Designing a minibinder against a RodZ-like C-terminal domain

The site on this target, the RodZ-like C-terminal domain-containing protein from Roseomonas sp. TAS13, poses a problem of mixed chemistry. Its strands present a tryptophan and several aliphatic side chains among polar groups, with arginines close by. A binder has to cover the nonpolar patches without leaving polar atoms unpaired, and it has to live with the positive charge.

Target sequence: MIKRQDGQGRIVLRAAPGPGEGSWVQIRAKGASRPLLSRLLRPGETYTVPAGEGMTLTTGKADALEIIVDGQTSPFLAGRTNVVRDIPLDPDRLRNPAPAGG

Starting design, a helical minibinder of 91 residues: SSARERREPKDRIIAAKNSPEMGKLILKLIAEEDPEEARRMLLLLRKAVKRAIKREARRKRASKKTLRNLKIFHRDINEAIKEVEKKLAAQ

The two are predicted to dock like this:
Amino acid sequence: MIKRQDGQGRIVLRAAPGPGEGSWVQIRAKGASRPLLSRLLRPGETYTVPAGEGMTLTTGKADALEIIVDGQTSPFLAGRTNVVRDIPLDPDRLRNPAPAGG
Amino acid sequence: SSARERREPKDRIIAAKNSPEMGKLILKLIAEEDPEEARRMLLLLRKAVKRAIKREARRKRASKKTLRNLKIFHRDINEAIKEVEKKLAAQ
């Protein structure tokens, strides 16, 4: 029997704890007229991304945000400090990001 | 979260008063919404930012940084409203 539960949110966003201001986060499903989420994630707050396809994340301060996939921090944002747009909210792509060209 | 929570200005004001870069991103993201919804969000935000500027200016120890950042945000909101109204007029 497969133990994996389909449809469960595997991605958690966490704003780094501490004295900073957190990061703006926006989640949009492809083709949607409105974002699913658009708010400030304050230091230490988390948000569990609903299961779904075609969702992207934009963050206002990448160094203040952690993307956690299946309980482990994704390397996707490593070294990024500012605005990062249109991050694919796909567990496999976040776990194994494509090498940067250059 | 509900539509009312998405329109709530509080988080936007907190982000913009602490970071002009985050304020600029917030306005770009609003501008990418449906133009009628974007206009509603911007008008609500402008009203709240004007109130925040007045409140900060009346504090005994008003923050020059907060006032400057909020005034920049207010100016940028006005420009964003002009752009949205151009889109609506072109429909």

All structures here are computer-generated, and each mutation's effect on binding is predicted from those models, with nothing measured.

The binder starts with its first two helices against the site. In helix 1, D11 and I14 meet target L40, while R12 touches target W24. Helix 2 lays M22, L25, I26 and L29 across the strands, and its E32 pairs with target R85. Each mutant is made from, and compared with, the working design, meaning the best so far. Mutated residues always belong to the binder.

Mutant 1. S1→I + L29→Y is predicted to be damaging. Position 1, in the opening loop, goes from grazing target L36 and L37 to having no stable partner. In helix 2, L29 rests against target Q26, and tyrosine extends that contact to R28 and P35. The binder also shifts, with K17 gaining a salt bridge to target E21 and D11 leaving target W24. The ring may be too bulky for the original fit, although the mutations are not tested apart. Both are dropped.

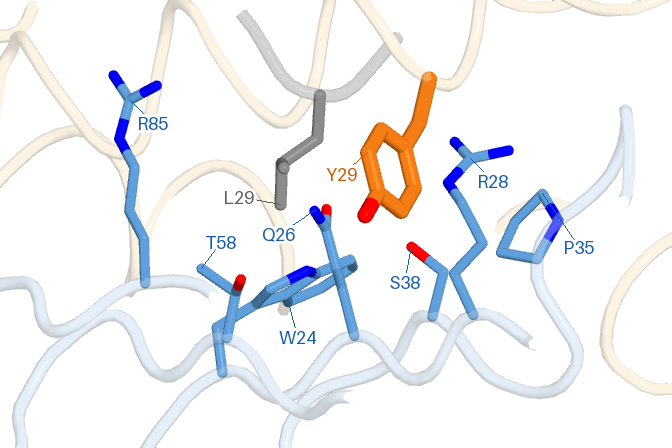
L29→Y near target Q26, R28 and P35, with the old side chain in gray, the new one in orange and target residues in blue. Only one of the repeated predictions is pictured each time, with dashes for its possible hydrogen bonds; a bond that most other predictions lack is treated as absent in the text.

Mutant 2. D11→N brings a large predicted loss. The helix 1 aspartate touches target W24 and L40, hydrogen-bonds to the L40 backbone and forms a salt bridge with R42. With asparagine, the binder cannot be placed reliably. Since the two side chains are almost the same size, the negative charge and its bonding pattern are probably what matter. D11 stays.

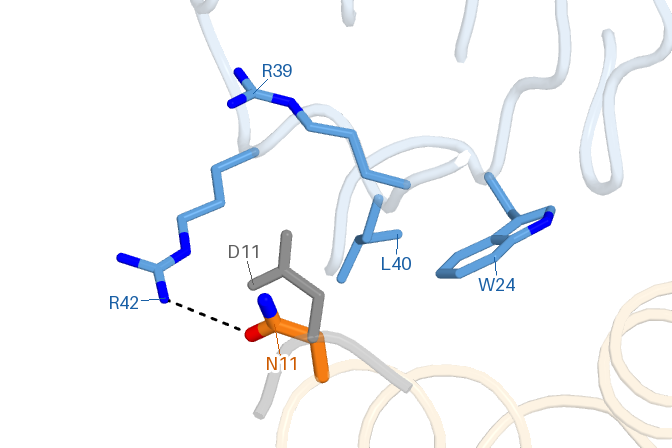
D11→N among target W24, R39, L40 and R42.

Mutant 3. M22→Q is predicted to be advantageous. In helix 2, methionine leans on target S23 and W24. Glutamine instead hydrogen-bonds to the W24 backbone and lies against G60 and K61, while binder D11 loses touch with W24. An amide on a similarly long, flexible chain can satisfy an exposed backbone group, which probably explains the gain. This mutant becomes the working design.

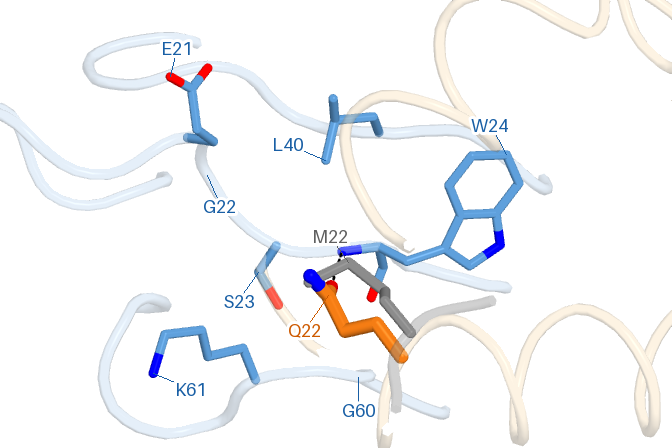
M22→Q beside target S23, W24, G60 and K61.

Mutant 4. E21→Q is predicted to be neutral. The binder's E21, in helix 2, only brushes target V83, whereas glutamine contacts target N82 and hydrogen-bonds to it. A bond at the rim may be worth little more than the bonds to water it replaces. The working design keeps its glutamate.

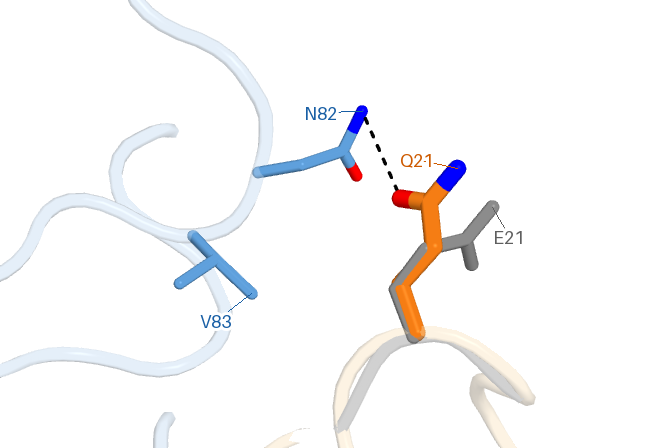
E21→Q next to target N82 and V83.

Mutant 5. For N18→A, the predicted loss is large. N18, in helix 1, lies against target E21, and with alanine no dependable binding arrangement emerges. So modest a contact hardly explains the size of the effect. The polar side chain might also help organize the junction between the first two helices, but that is conjecture. N18 is retained.

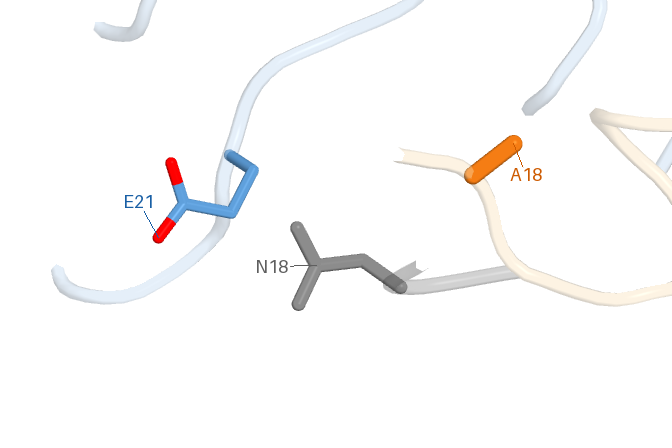
N18→A near target E21, with the mutant overlaid on the earlier design's pose.

Mutant 6. Q22→L is predicted to be severely damaging. Leucine still touches target G60 but gives up K61 and the hydrogen bond to the W24 backbone. Binder D11 returns to W24, without rescuing the result. Methionine also lacked that bond and trailed glutamine by less, so leucine's shorter, branched shape may add to the cost. Q22 stays.

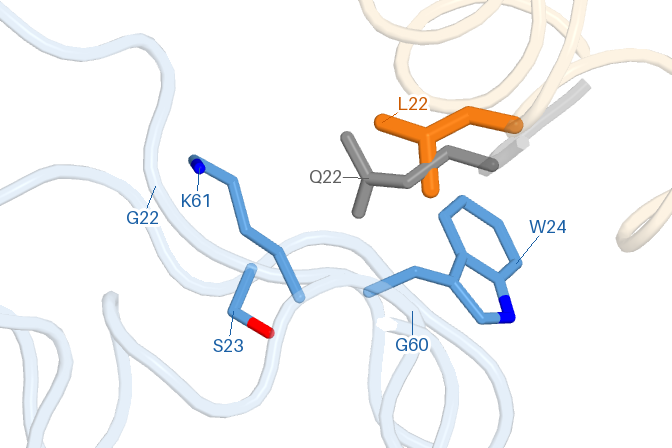
Q22→L beside target W24, G60 and K61.

Mutant 7. N18→H + L25→V is predicted to be tolerated. Histidine preserves the contact with target E21, consistent with position 18 needing a polar side chain of some reach. In helix 2, L25 spans target T58, V83 and R85, while the smaller valine reaches only V83. New contacts from binder L29 to target T58, and from Q22 to the backbone of target G22, may compensate. With no net gain, neither mutation is kept.

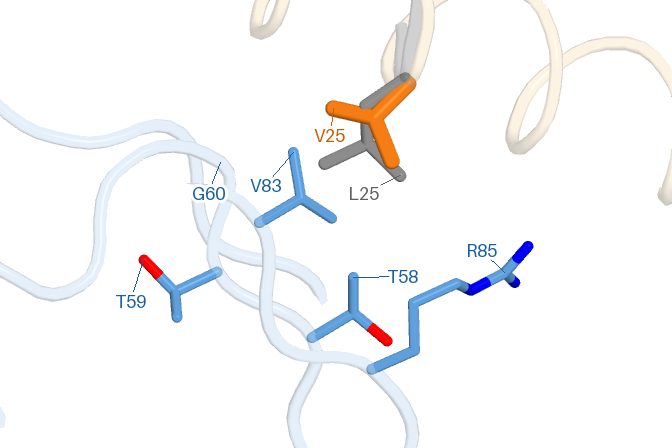
L25→V facing target T58, V83 and R85.

Mutant 8. E32→K gives a predicted loss. The helix 2 glutamate forms a salt bridge with target R85, whereas lysine merely skims target R28. Reversing the charge removes an attraction and puts a positive group near arginines, and either could contribute. E32 remains.

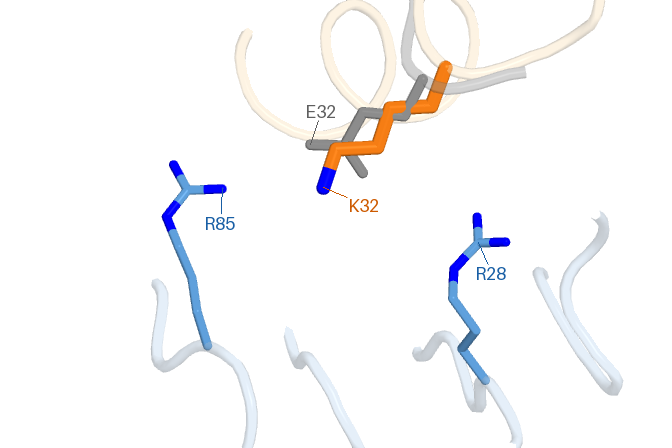
E32→K near target R28 and R85.

Mutant 9. Together, R6→E + Q22→F produce a large predicted loss. R6, in the opening loop, sits against the like-charged target R34, and glutamate there finds no lasting partner. Phenylalanine spreads over target E21, S23, G60 and K61 but cannot make glutamine's hydrogen bond. Helix 1 also rearranges its contacts, with D11 and A15 meeting target W24 and I14 leaving target L40. The leucine result makes position 22 the likelier culprit, though R6→E may contribute. Both are discarded.

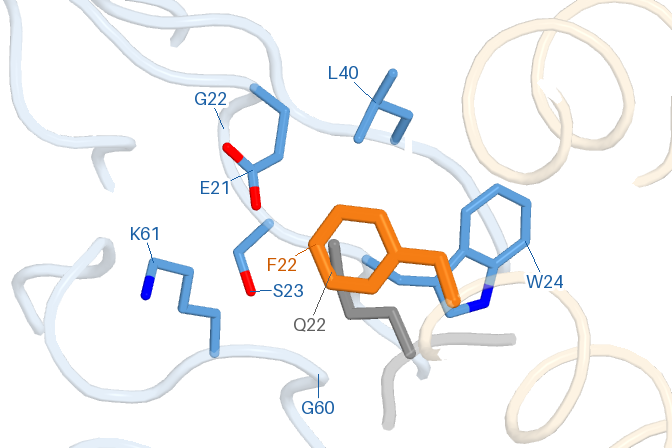
Q22→F among target E21, S23, W24, G60 and K61.

Mutant 10. E32→L is predicted to be damaging. Like lysine, leucine gives up the salt bridge to target R85 and makes only a glancing contact with R28. Because an uncharged replacement also suffers, the missing attraction is the simplest explanation for both results. The glutamate stays.

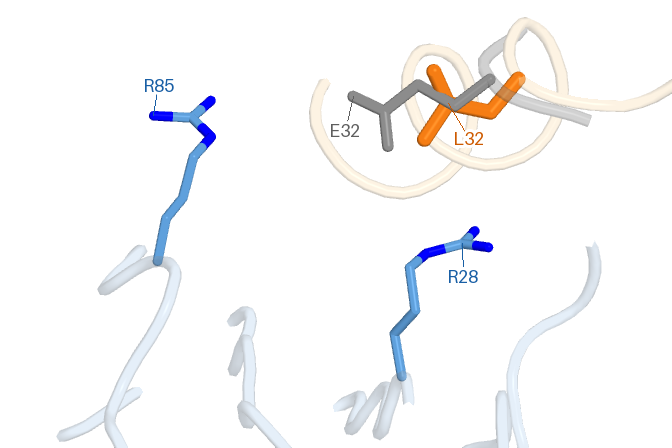
E32→L near target R28 and R85.

Mutant 11. K28→S leaves predicted binding essentially unchanged. The helix 2 lysine scarcely reaches target R85, while serine hydrogen-bonds to it. Binder E32 then leaves R85, forming a salt bridge with target R28 and a hydrogen bond with Q26. This looks like an even exchange, and suggests that E32 can work with either arginine. The mutation is not carried forward.

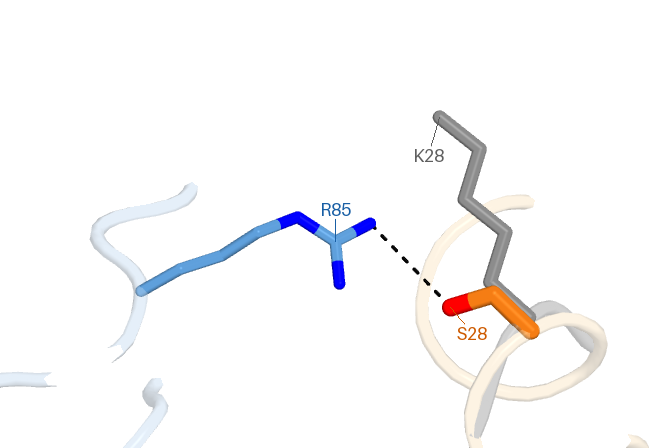
K28→S beside target R85.

Mutant 12. L29→Q + E32→D is predicted to be highly damaging. Glutamine leaves target Q26 for P35 and S38. Aspartate keeps the negative charge but forms no salt bridge, only brushing target R28 and the loop from S33 to P35. The binder shifts, and N18 loses target E21. A shorter acid and a lost nonpolar contact are both plausible causes, and this pair cannot separate them. Neither is adopted.

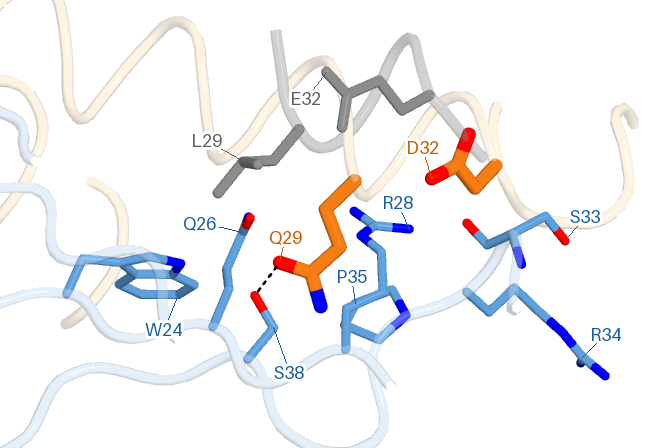
L29→Q + E32→D near target Q26, R28, P35 and S38.

Mutant 13. A large predicted loss follows A15→S + L25→F. Position 15, in helix 1, is in marginal contact with target W24 and L40 as either alanine or serine. Phenylalanine keeps target T58 and V83, loses R85, and adds W24, T59 and G60. Touching more residues need not mean fitting better: the ring may crowd the strands, or the serine hydroxyl may sit poorly beside nonpolar groups. The working design is unchanged.

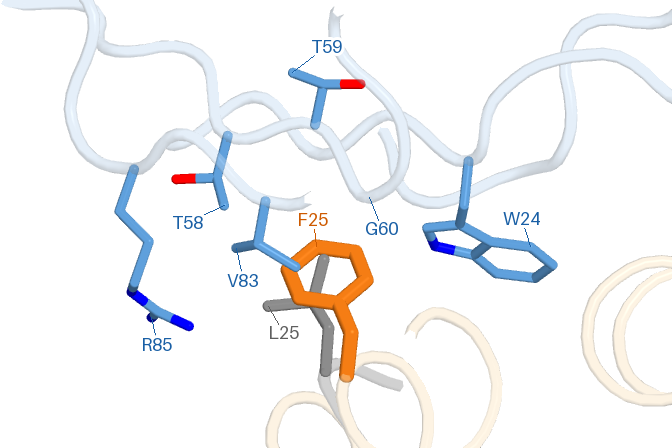
L25→F against target W24, T58, T59, G60 and V83.

Mutant 14. R12→I is predicted to be tolerated. Both side chains rest on target W24 from helix 1, so arginine's charge appears dispensable. In the mutant, binder R7 also reaches W24 and hydrogen-bonds to target Q26 and S38, yet these additions bring no net benefit. Isoleucine is not adopted.

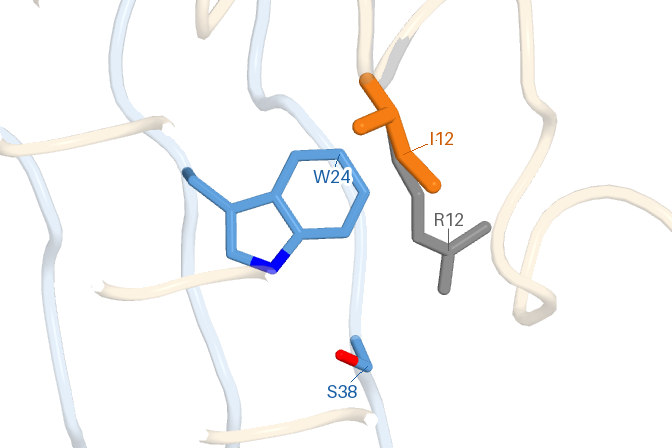
R12→I near target W24 and S38.

Mutant 15. L29→D + E79→K results in a predicted loss. Aspartate trades leucine's contact with target Q26 for a hydrogen bond to S38. Position 79, in helix 4, has no persistent target contact before or after. Binder E32 switches from target R85 to R28, and K17 and N18 form polar bonds with target E21. Position 29 is the more direct suspect, but E79→K makes the binder more positive, which could matter near this arginine-rich site. Both are dropped.

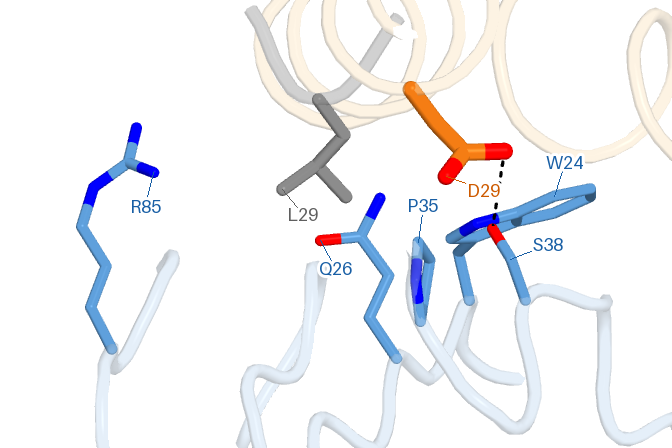
L29→D near target Q26, P35 and S38.

Mutant 16. I26→K is predicted to be severely damaging. I26, in helix 2, sits against target W24, and the lysine mutant has no trustworthy placement on the target. A charged group is probably costly where a compact nonpolar side chain covers the indole ring, and it may also disturb the binder's own packing. I26 stays.

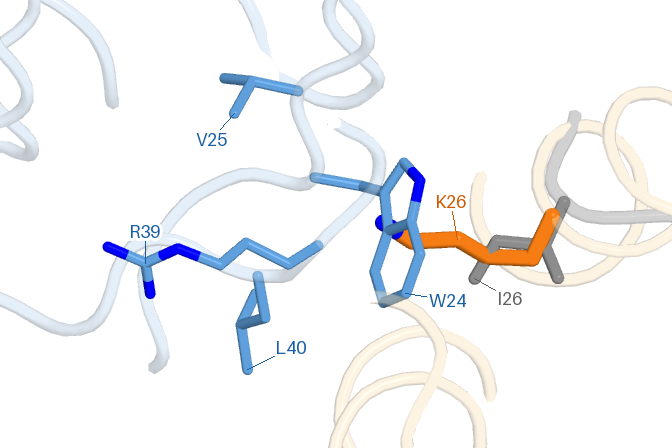
I26→K beside target W24, V25 and L40, with the mutant superimposed on the earlier design's pose.

Mutant 17. R12→D + T66→K yields a predicted gain. Where arginine simply rests on target W24, aspartate hydrogen-bonds to it, plausibly through the indole NH. Position 66, in helix 4, stays clear of the target. Binder E5, R7 and D11 gain contacts with target L37, S38 and R39 respectively, while R6 moves away from the like-charged target R34 and Q22 lets go of target K61. D12 is the more obvious contributor, but neither mutation is tested alone. Both enter the working design.

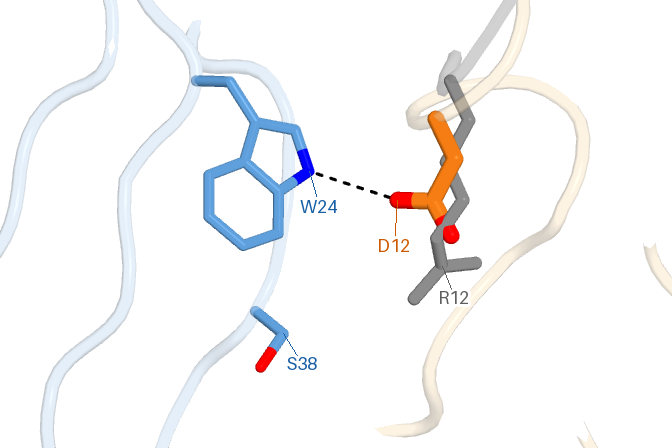
R12→D near target W24 and S38.

Mutant 18. L29→D, now on its own, is predicted to be damaging. In this background leucine contacts target W24 and Q26. Aspartate keeps W24 and hydrogen-bonds to Q26 and S38, but the binder shifts. D11 loses target R39 and its bond to the L40 backbone, and D12 loses its bond to target W24. New bonds at one position thus appear to cost established ones in helix 1. L29 is retained.

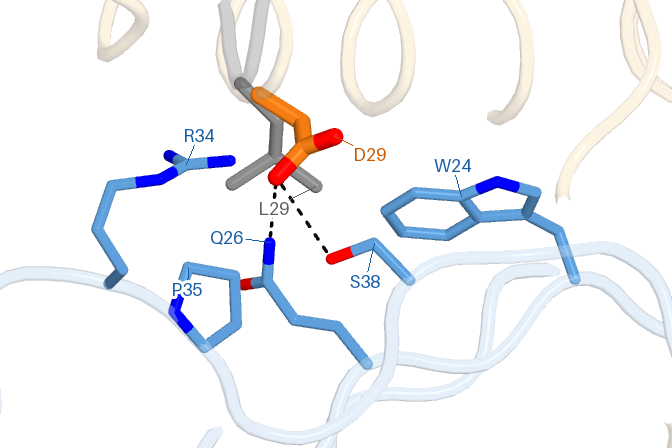
L29→D near target W24, Q26 and S38, with the old binder overlaid on the new pose.

The best design overall is mutant 17, which carries R12→D + M22→Q + T66→K. It shows a large predicted gain over the starting design, and its interface is modelled with confidence.

Final sequence: SSARERREPKDDIIAAKNSPEQGKLILKLIAEEDPEEARRMLLLLRKAVKRAIKREARRKRASKKKLRNLKIFHRDINEAIKEVEKKLAAQ

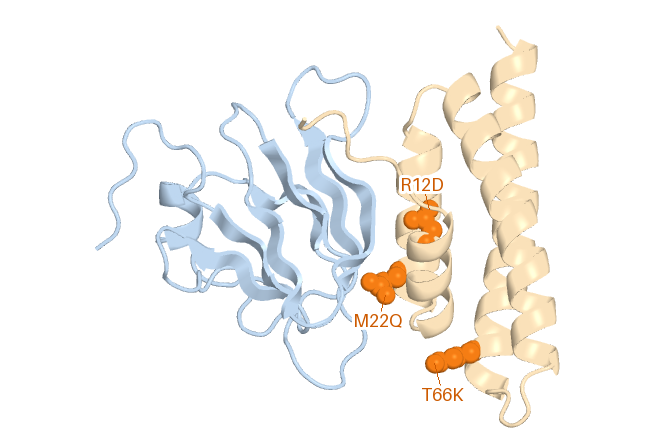
The whole final complex, with the target in pale blue, the binder in pale orange and the side chains that differ from the start as orange spheres.

For this target, the predictions favor a compact nonpolar patch around its W24, bordered by well-placed polar groups. Binder L25, I26 and L29 supply the patch. Position 26 appears to need a nonpolar side chain, and leucine at 29 outperforms every mutant that replaces it. At 25, leucine or the smaller valine appears acceptable. Around the patch, the models prefer aspartate at 11 for target R42 and the L40 backbone, glutamine at 22 for the W24 backbone, and glutamate at 32 for target R85 or R28. Position 18 seems to need a residue such as asparagine or histidine beside target E21. Aspartate at 12, bonded to target W24, is favored in combination with K66.

The predictions argue against removing the acids at 11 and 32, and against lysine at 26, alanine at 18, leucine at 22 and aspartate at 29. Aromatic rings at 22, 25 and 29 also look unfavorable, though each is seen only alongside another mutation. Extra hydrogen bonds from rim positions 21 and 28 offer no predicted benefit, and a new contact seems most likely to help when it leaves the existing polar anchors in place.